The surface this binder covered was mostly helical, with hydrophobic side chains in the middle, a stretch of strand along one side and charged residues around the rim. It belonged to a YfiR family protein from Verrucomicrobiota.

Here is the target: MNLFSSGKRTAYAVACLLVCKLAALAHSQPVEQATVEAAMTLQLLSFTEWPETENADPAEPRRIGVFNSAESLEAFQNLLADPRFQGRYIVKHAHSEMTAEELASFHAIFFNKPEPAEIPRLIRKLENKPVVLIGTFEGFLEQGGLVNLVKRQRRLGFEIQLDNSERRGIDYRAKLLRLAARLVKE

And here is the starting design, an 87-residue minibinder: ERFARLLAAIDDDDDNEYVLYALALIIINEKLPEEERRRAARLLRRHAARRGMKSPSEIVAFFKDFLFLFDDDDDDDDNEARLARAL

Here is the predicted structure of the unmutated complex.
């Protein structure tokens, strides 16, 4: 048995963890915000209903794309490590170079910041696809998003664009509709 | 464990309003150790006081709709009650 080979792997793993910790400390990004947004998103999705074509295999997890945010991706990954979510969700990076087919393979895509050229183009690629588009910034619903995490009267909440959702075949349970700070229709 | 790391990252001087919501999520998670949930409750009272919420009832009222989003259909207790008991 080669203890030096085992020790090298351990030392490398520790160095990688230290680099990840230093990067997190160098980011002024509040870990609390990313965690709370991810937690709200998971709960929102638990009250969301996709069209029957998306339910062909109930054993398959729902696929969540996180658009261009390492911090949000990590927050989702940390929450999904909890055994309560065992097998219910998979989270992956999403980016603007993906094809329409690749993007449509997600059941939901999360956007934590505006990308004025990229996000409208992505939403157009997904026209009428049953993908729940969830944002966290002003103007997202007007761009064709479905759900936007907002602050109203200094409290966290969310808004739902009902017409955009209906065009994509997305429905919501009554509890979610009652909790929305705003329901938008066209 | 993921919430334990979150709790460890929260600074007493943090003015980030998301801290309040993160602490509430820790408090209502009954699968976390009682000591961690109690520590989160102490931090929540401190951060809430800096924002003008001095009583447990004010704090609970602030979180009412947020906590309802996280209520289980099958659970005998709701998260509003869990938060009230911890405060």
């Amino acid at each position: 048995m080669n203890l030096f080979s085992s020790g090298k792997r351990t030392a490398y793993a520790v160095a990688c963890l230290l680099v990840c910790k230093l990067a997190a400390l160098a980011h002024s990004q509040p870990v609390e915000q990313a965690t709370v947004e991810a937690a709200m998103t998971l709960q929102l999705l638990s009250f969301t209903e996709w069209p029957e074509t998306e339910n062909a295999d109930p054993a398959e997890p729902r696929r969540i794309g996180v658009f261009n945010s390492a911090e949000s991706l990590e927050a989702f990954q940390n929450l999904l490590a909890d055994p309560r979510f065992q097998g219910r969700y998979i989270v992956k990076h999403a980016h603007s170079e993906m094809t329409a087919e690749e993007l449509a393979s997600f059941h939901a895509i999360f956007f934590n910041k505006p990308e004025p050229a990229e996000i409208p183009r992505l939403i157009r690629k997904l026209e009428n696809k049953p993908v729940v588009l969830i944002g966290t910034f002003e103007g997202f619903l007007e761009q064709g998003g479905l759900v936007n995490l907002v602050k109203r009267q200094r409290r966290l909440g969310f808004e739902i664009q009902l017409d955009n959702s209906e065009r994509r075949g997305i429905d919501y349970r009554a509890k979610l509709l009652r909790l929305a700070a705003r329901l938008v229709k066209e | 464990e993921r919430f334990a790391r979150l709790l460890a990252a929260i600074d007493d001087d943090d003015d980030n309003e998301y801290v309040l919501y993160a602490l509430a999520l820790i408090i209502i998670n009954e699968k976390l150790p009682e000591e961690e949930r109690r520590r989160a409750a102490r931090l929540l009272r401190r951060h809430a006081a800096r924002r003008g919420m001095k009583s447990p009832s004010e704090i609970v009222a602030f979180f009412k709709d947020f906590l309802f989003l996280f209520d289980d259909d099958d659970d005998d207790d709701d998260n509003e009650a869990r938060l009230a008991r911890a405060l």

All structures and outcomes were computed, and none was measured. Each mutant was built on the best design so far, which I'll call the baseline, and every mutation was in the binder.

We began with Y18L. In helix 2, Y18 lay against target E32, Q33, V36 and L156. With leucine there, the binder was predicted to bind far worse. L18 kept only Q33 and L156, the pose shifted, and binder E17 lost its salt bridge to target K151. The large ring probably spanned a gap that leucine could not.

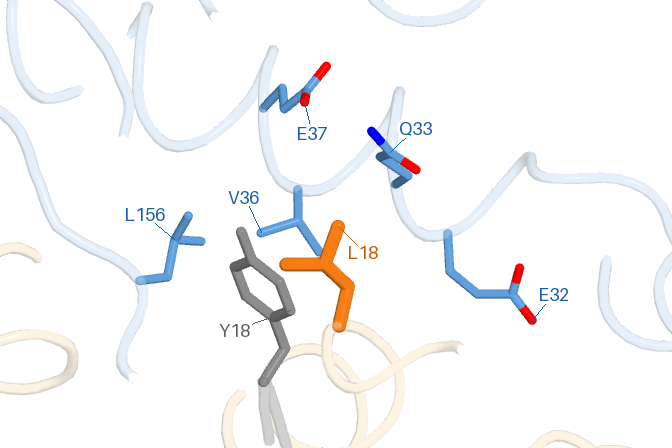
Y18L beside target E32, Q33, V36 and L156, with the old side chain gray, the new one orange and target residues blue. Dashes in these pictures mark polar contacts in a single prediction; the text goes by what most predictions agree on, which may be fewer bonds.

Next came F70M, in helix 4, where phenylalanine rested on target A39, M40 and Q43. The modelled binder became stickier, and this became the baseline. M70 packed against Q43 and hydrogen-bonded to it through the backbone. The pose shifted, adding salt bridges from binder R5 and D15 to target E74 and R154, though binder F66 left target V36. Perhaps the flexible side chain let the binder settle more comfortably.

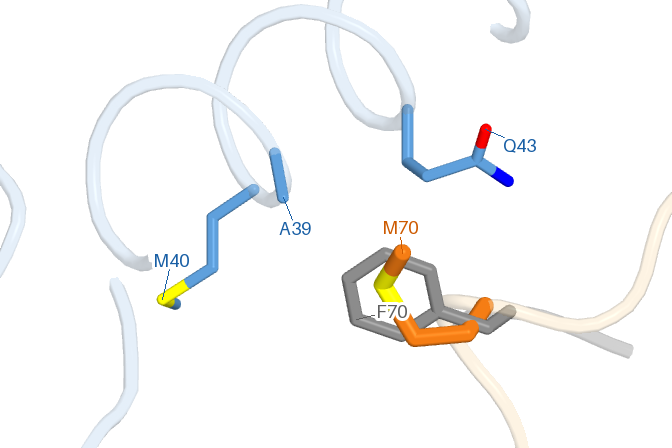
F70M with target A39, M40 and Q43.

D71S changed a loop residue whose backbone hydrogen-bonded to target K175. Predicted recognition was about equal to the baseline's. Serine kept the bond, which needed no particular side chain.

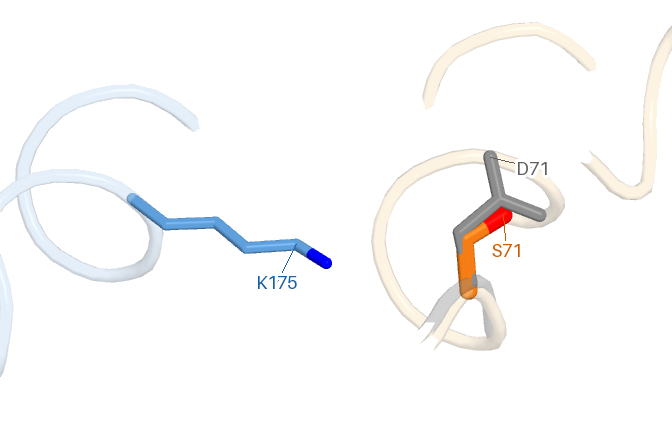
D71S with target K175.

F68G removed a helix 4 ring that leaned on target K175 and L179, at a position also backbone-bonded to K175. The computed verdict was essentially unchanged binding. Glycine kept the bond and lost the packing, so the ring apparently contributed little.

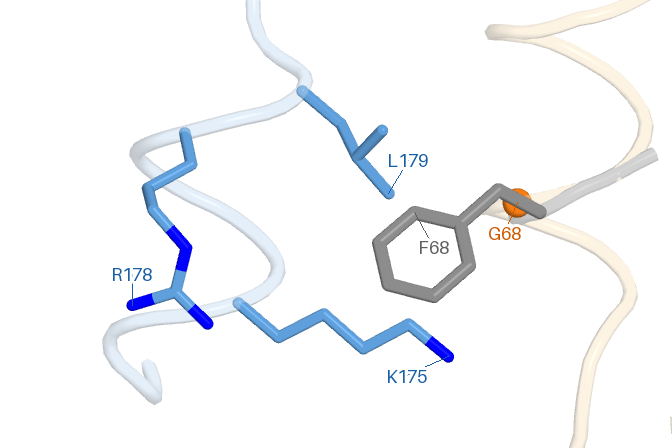
F68G with target K175, R178 and L179.

L25E, N29S, F62L and D65N arrived together. L25 had covered target V36 and A39, N29 grazed D82, F62 lay on R155, and D65 on L179. Predicted affinity fell sharply. E25 traded its hydrophobic contacts for a salt bridge to target R84, S29 had no steady partner, L62 only brushed the target, and N65 stayed on L179. I suspect the charge at 25, but it was never tried alone.

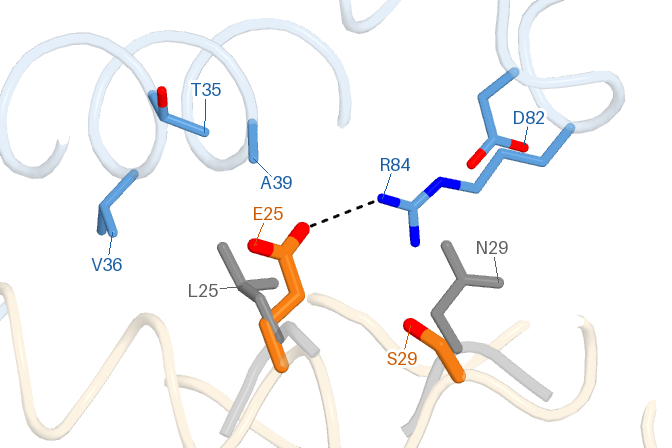
L25E and N29S with target V36, A39, D82 and R84.

K31N altered a binder loop lysine that formed a salt bridge with target D82. This mutant was expected to bind about as well as the baseline. Binder N31 and N29 both hydrogen-bonded to D82, plausibly making up for the lost charge pair.

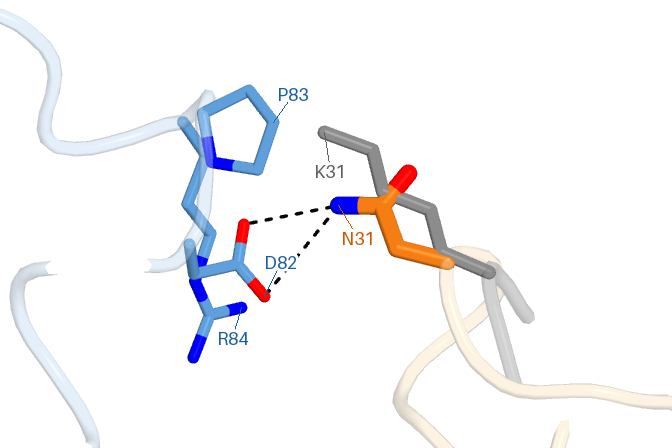
K31N with target D82, P83 and R84.

L69N replaced a helix 4 leucine nestled among target M40, Q43, F158 and L179. The model made the binder far less sticky. Asparagine hardly reached the target, the pose moved, and binder residues 68 and 70 lost their backbone bonds to it. A small polar amide was probably a poor match for this greasy patch.

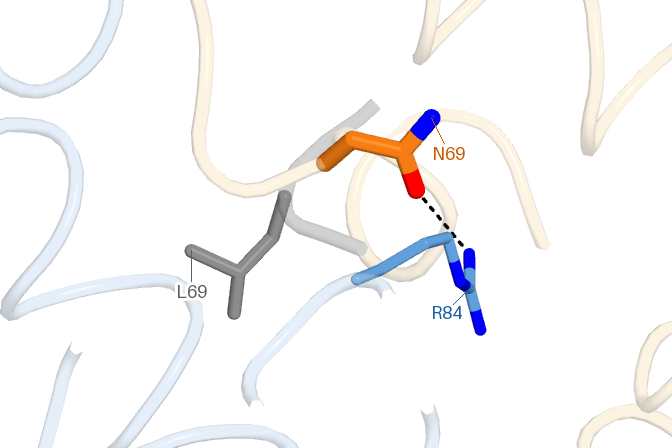
L69N near target R84, with the old binder laid onto the new pose.

V19Y enlarged a helix 2 residue that sat against target E32. Computed recognition stayed roughly level. Tyrosine only skimmed E32, suggesting that this contact mattered little.

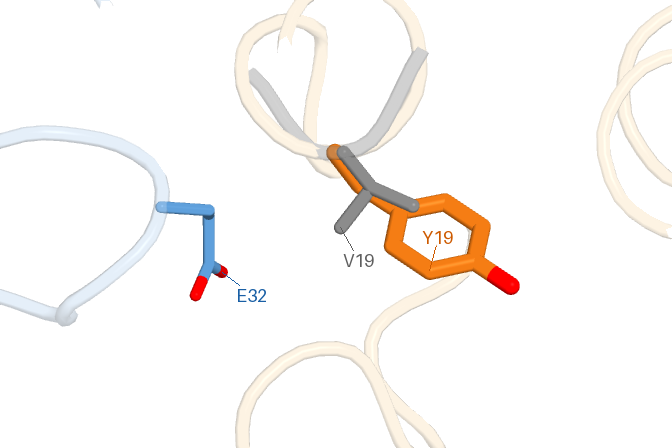
V19Y with target E32.

D71E returned to the aspartate whose backbone held target K175. The predicted verdict was much the same binding. Glutamate preserved the bond, just as serine had.

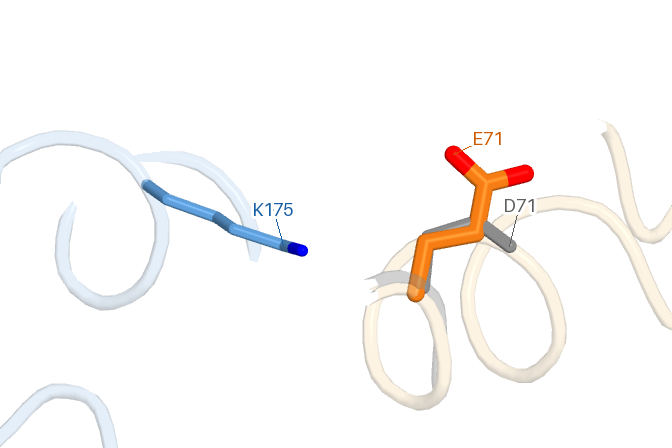
D71E with target K175.

Then came R2H, D15E, Y21I and L25M. R2 had touched target N78, D15 paired with R154, and L25 covered V36 and A39. Y21 packed on V36 and L156 and hydrogen-bonded to the L156 backbone. Expected affinity dropped steeply, and no reliable pose emerged. Isoleucine could not have made tyrosine's side-chain hydrogen bond, but the blame could not be assigned to one mutation.

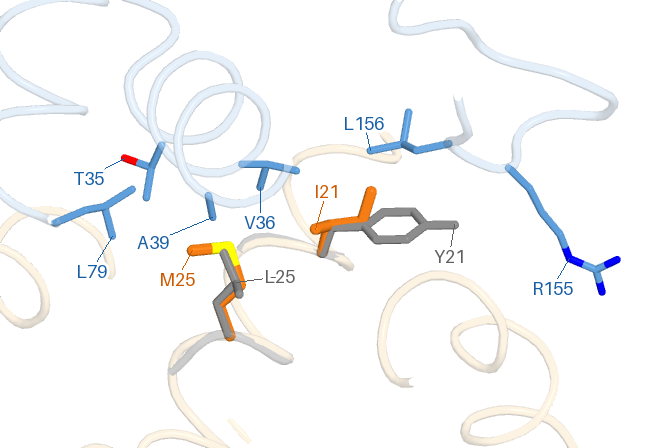
L25M and Y21I, laid onto the earlier design's pose, with target V36, A39 and L156.

N16D put a charge on a loop residue that hydrogen-bonded to target E32. The mutant was predicted to bind about the same. D16 paired with target K151 while binder D15 let go of R154, so one salt bridge seemed to replace another.

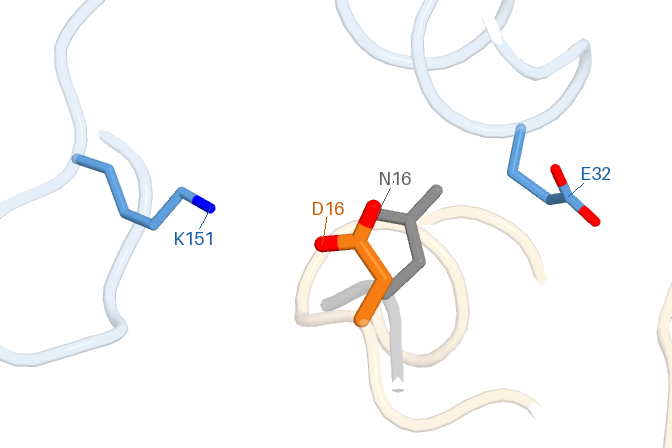
N16D with target E32 and K151.

R2P, F3W, K31N and F68R were combined next. In helix 1, R2 touched target N78 and F3 grazed L79. Binder K31 paired with target D82, and F68 lay on K175 and L179. The modelled binder came out stickier, and all four mutations entered the baseline.

P2 stayed on N78, while W3 packed against target T35 and L79. N31 bonded to D82 and touched P83, and R68 kept the K175 backbone bond and the L179 contact. Binder M70 also gained a backbone bond to target R84. Tryptophan's broader ring was an appealing explanation, especially as K31N alone had been neutral, but nothing isolated it.

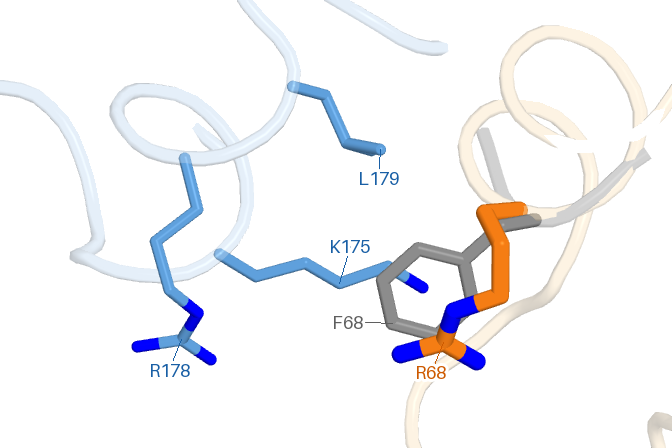
F68R with target K175, R178 and L179.

A61E changed a helix 4 alanine that just brushed target R155. Predicted recognition roughly matched the new baseline's. Glutamate found no steady partner, so a nearby arginine evidently did not guarantee a salt bridge.

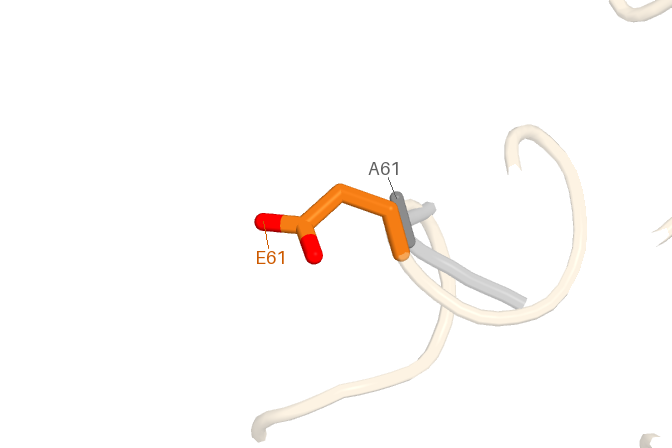
A61E, with no target residue close enough to draw.

E1S altered the binder's first residue, which had no lasting target contact. The computed verdict was little change in binding. Serine, too, stayed clear of the interface.

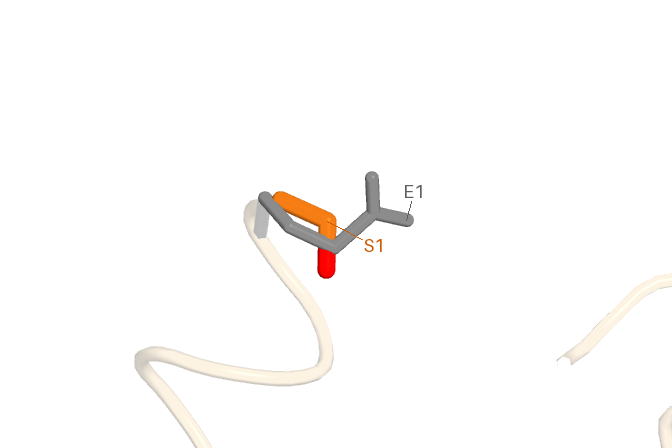
E1S, with no target residue near enough to show.

L6Y, A9I, N31S and L69Y came as a set. L6 had packed on target V31, E32 and T35, and A9 grazed V31. Binder N31 held target D82, while L69 sat among M40, Q43, F47 and F158. Predicted affinity went down a long way.

The pose shifted, with Y6 and I9 moving toward target A23 and A26, and S31 scarcely reaching D82. Y69 made extensive contacts, including hydrogen bonds to the backbone of target M40 and L44, yet binder P2 and W3 lost N78 and L79. The bulkier residues may together have pushed helix 1 out of place.

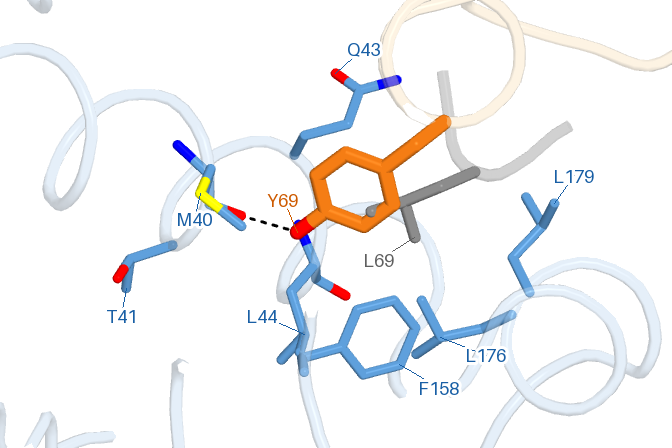
L69Y with target M40, Q43, L44, F158 and L176.

Another mutant carried R5N, L6F, F62L and M70P. R5 had paired with target E74, L6 covered V31, E32 and T35, and F62 lay on R155. M70 packed on M40 and Q43, with backbone bonds to Q43 and R84. This binder was predicted to bind much worse, and it had no trustworthy pose. Proline lacks a backbone NH and could have distorted the end of helix 4, though any of the four might have contributed.

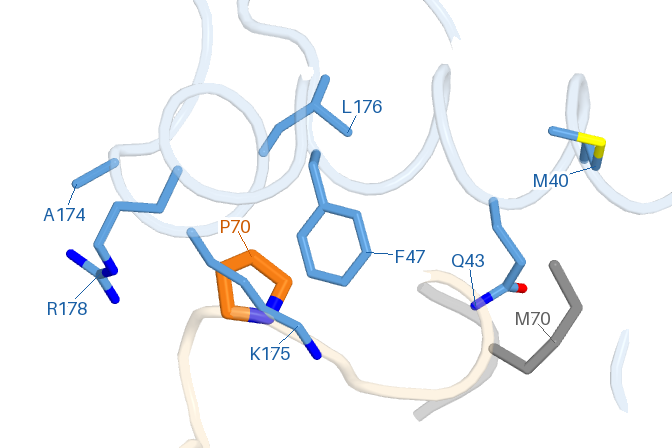
M70P, laid onto the earlier design's pose, with target M40, Q43 and F47.

D15V, V19F, N29F and R51A followed. D15 had paired with target R154, V19 touched E32, N29 bonded to D82, and R51 sat near the like charge of R154. In the model, the binder was hardly more or less sticky. V15 lost the salt bridge, F19 stayed on E32, F29 packed against target R84 and F85, and A51 removed the likely repulsion. Gains and losses may have cancelled.

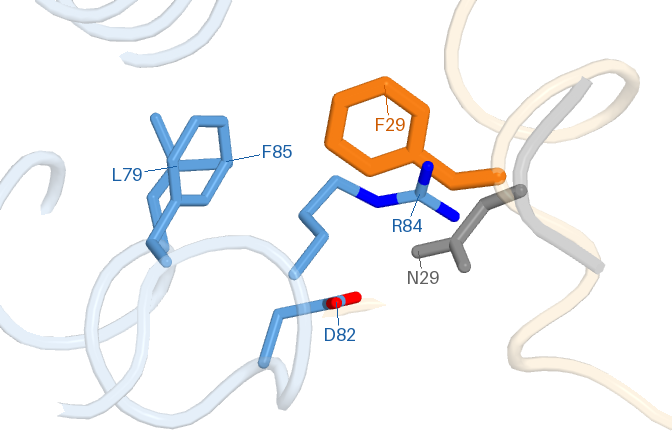
N29F with target L79, D82, R84 and F85.

R68K exchanged an arginine that touched target L179 and bonded through its backbone to K175. Computed recognition was about equal to the baseline's. Lysine kept both contacts, again suggesting a tolerant position.

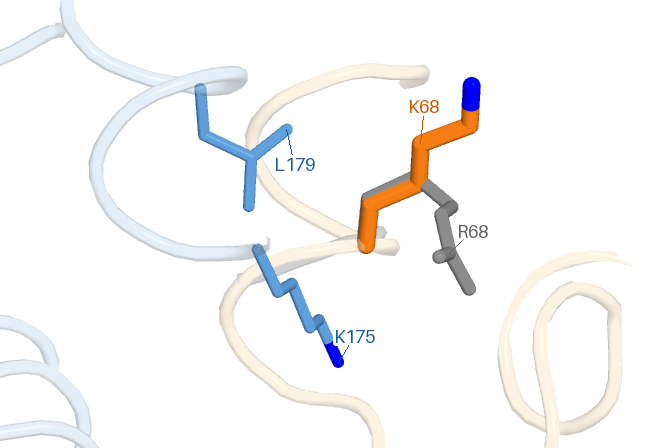
R68K with target K175 and L179.

The best design therefore carried F70M together with R2P, F3W, K31N and F68R. It was predicted to bind better than the start, with a confidently modelled interface.

Here is its sequence: EPWARLLAAIDDDDDNEYVLYALALIIINENLPEEERRRAARLLRRHAARRGMKSPSEIVAFFKDFLRLMDDDDDDDDNEARLARAL

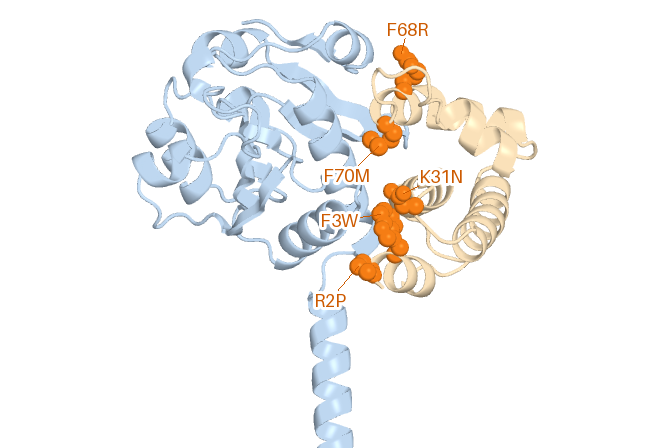
The whole final complex, with the target pale blue, the binder pale orange and side chains that differ from the start as orange spheres.

So what did this target want? The predictions favored a large aromatic at binder position 18, spanning target E32, Q33, V36 and L156, and leucine at 69, against M40, Q43, F47 and F158. These had the clearest support, since single substitutions at either were very costly. At 70, flexible methionine was preferred to phenylalanine.

Evidence from combined mutations was less certain, but it favored tryptophan at binder position 3 and keeping L6, Y21, L25 and F62. Backbone bonds to target Q43 and K175 persisted in the improved designs, while binder positions 1, 16, 19, 31, 61, 68 and 71 tolerated change. Swapping charges around the rim did little on its own. What the predictions argued against was shrinking Y18, making position 69 small and polar, or changing several of the central packing residues at once.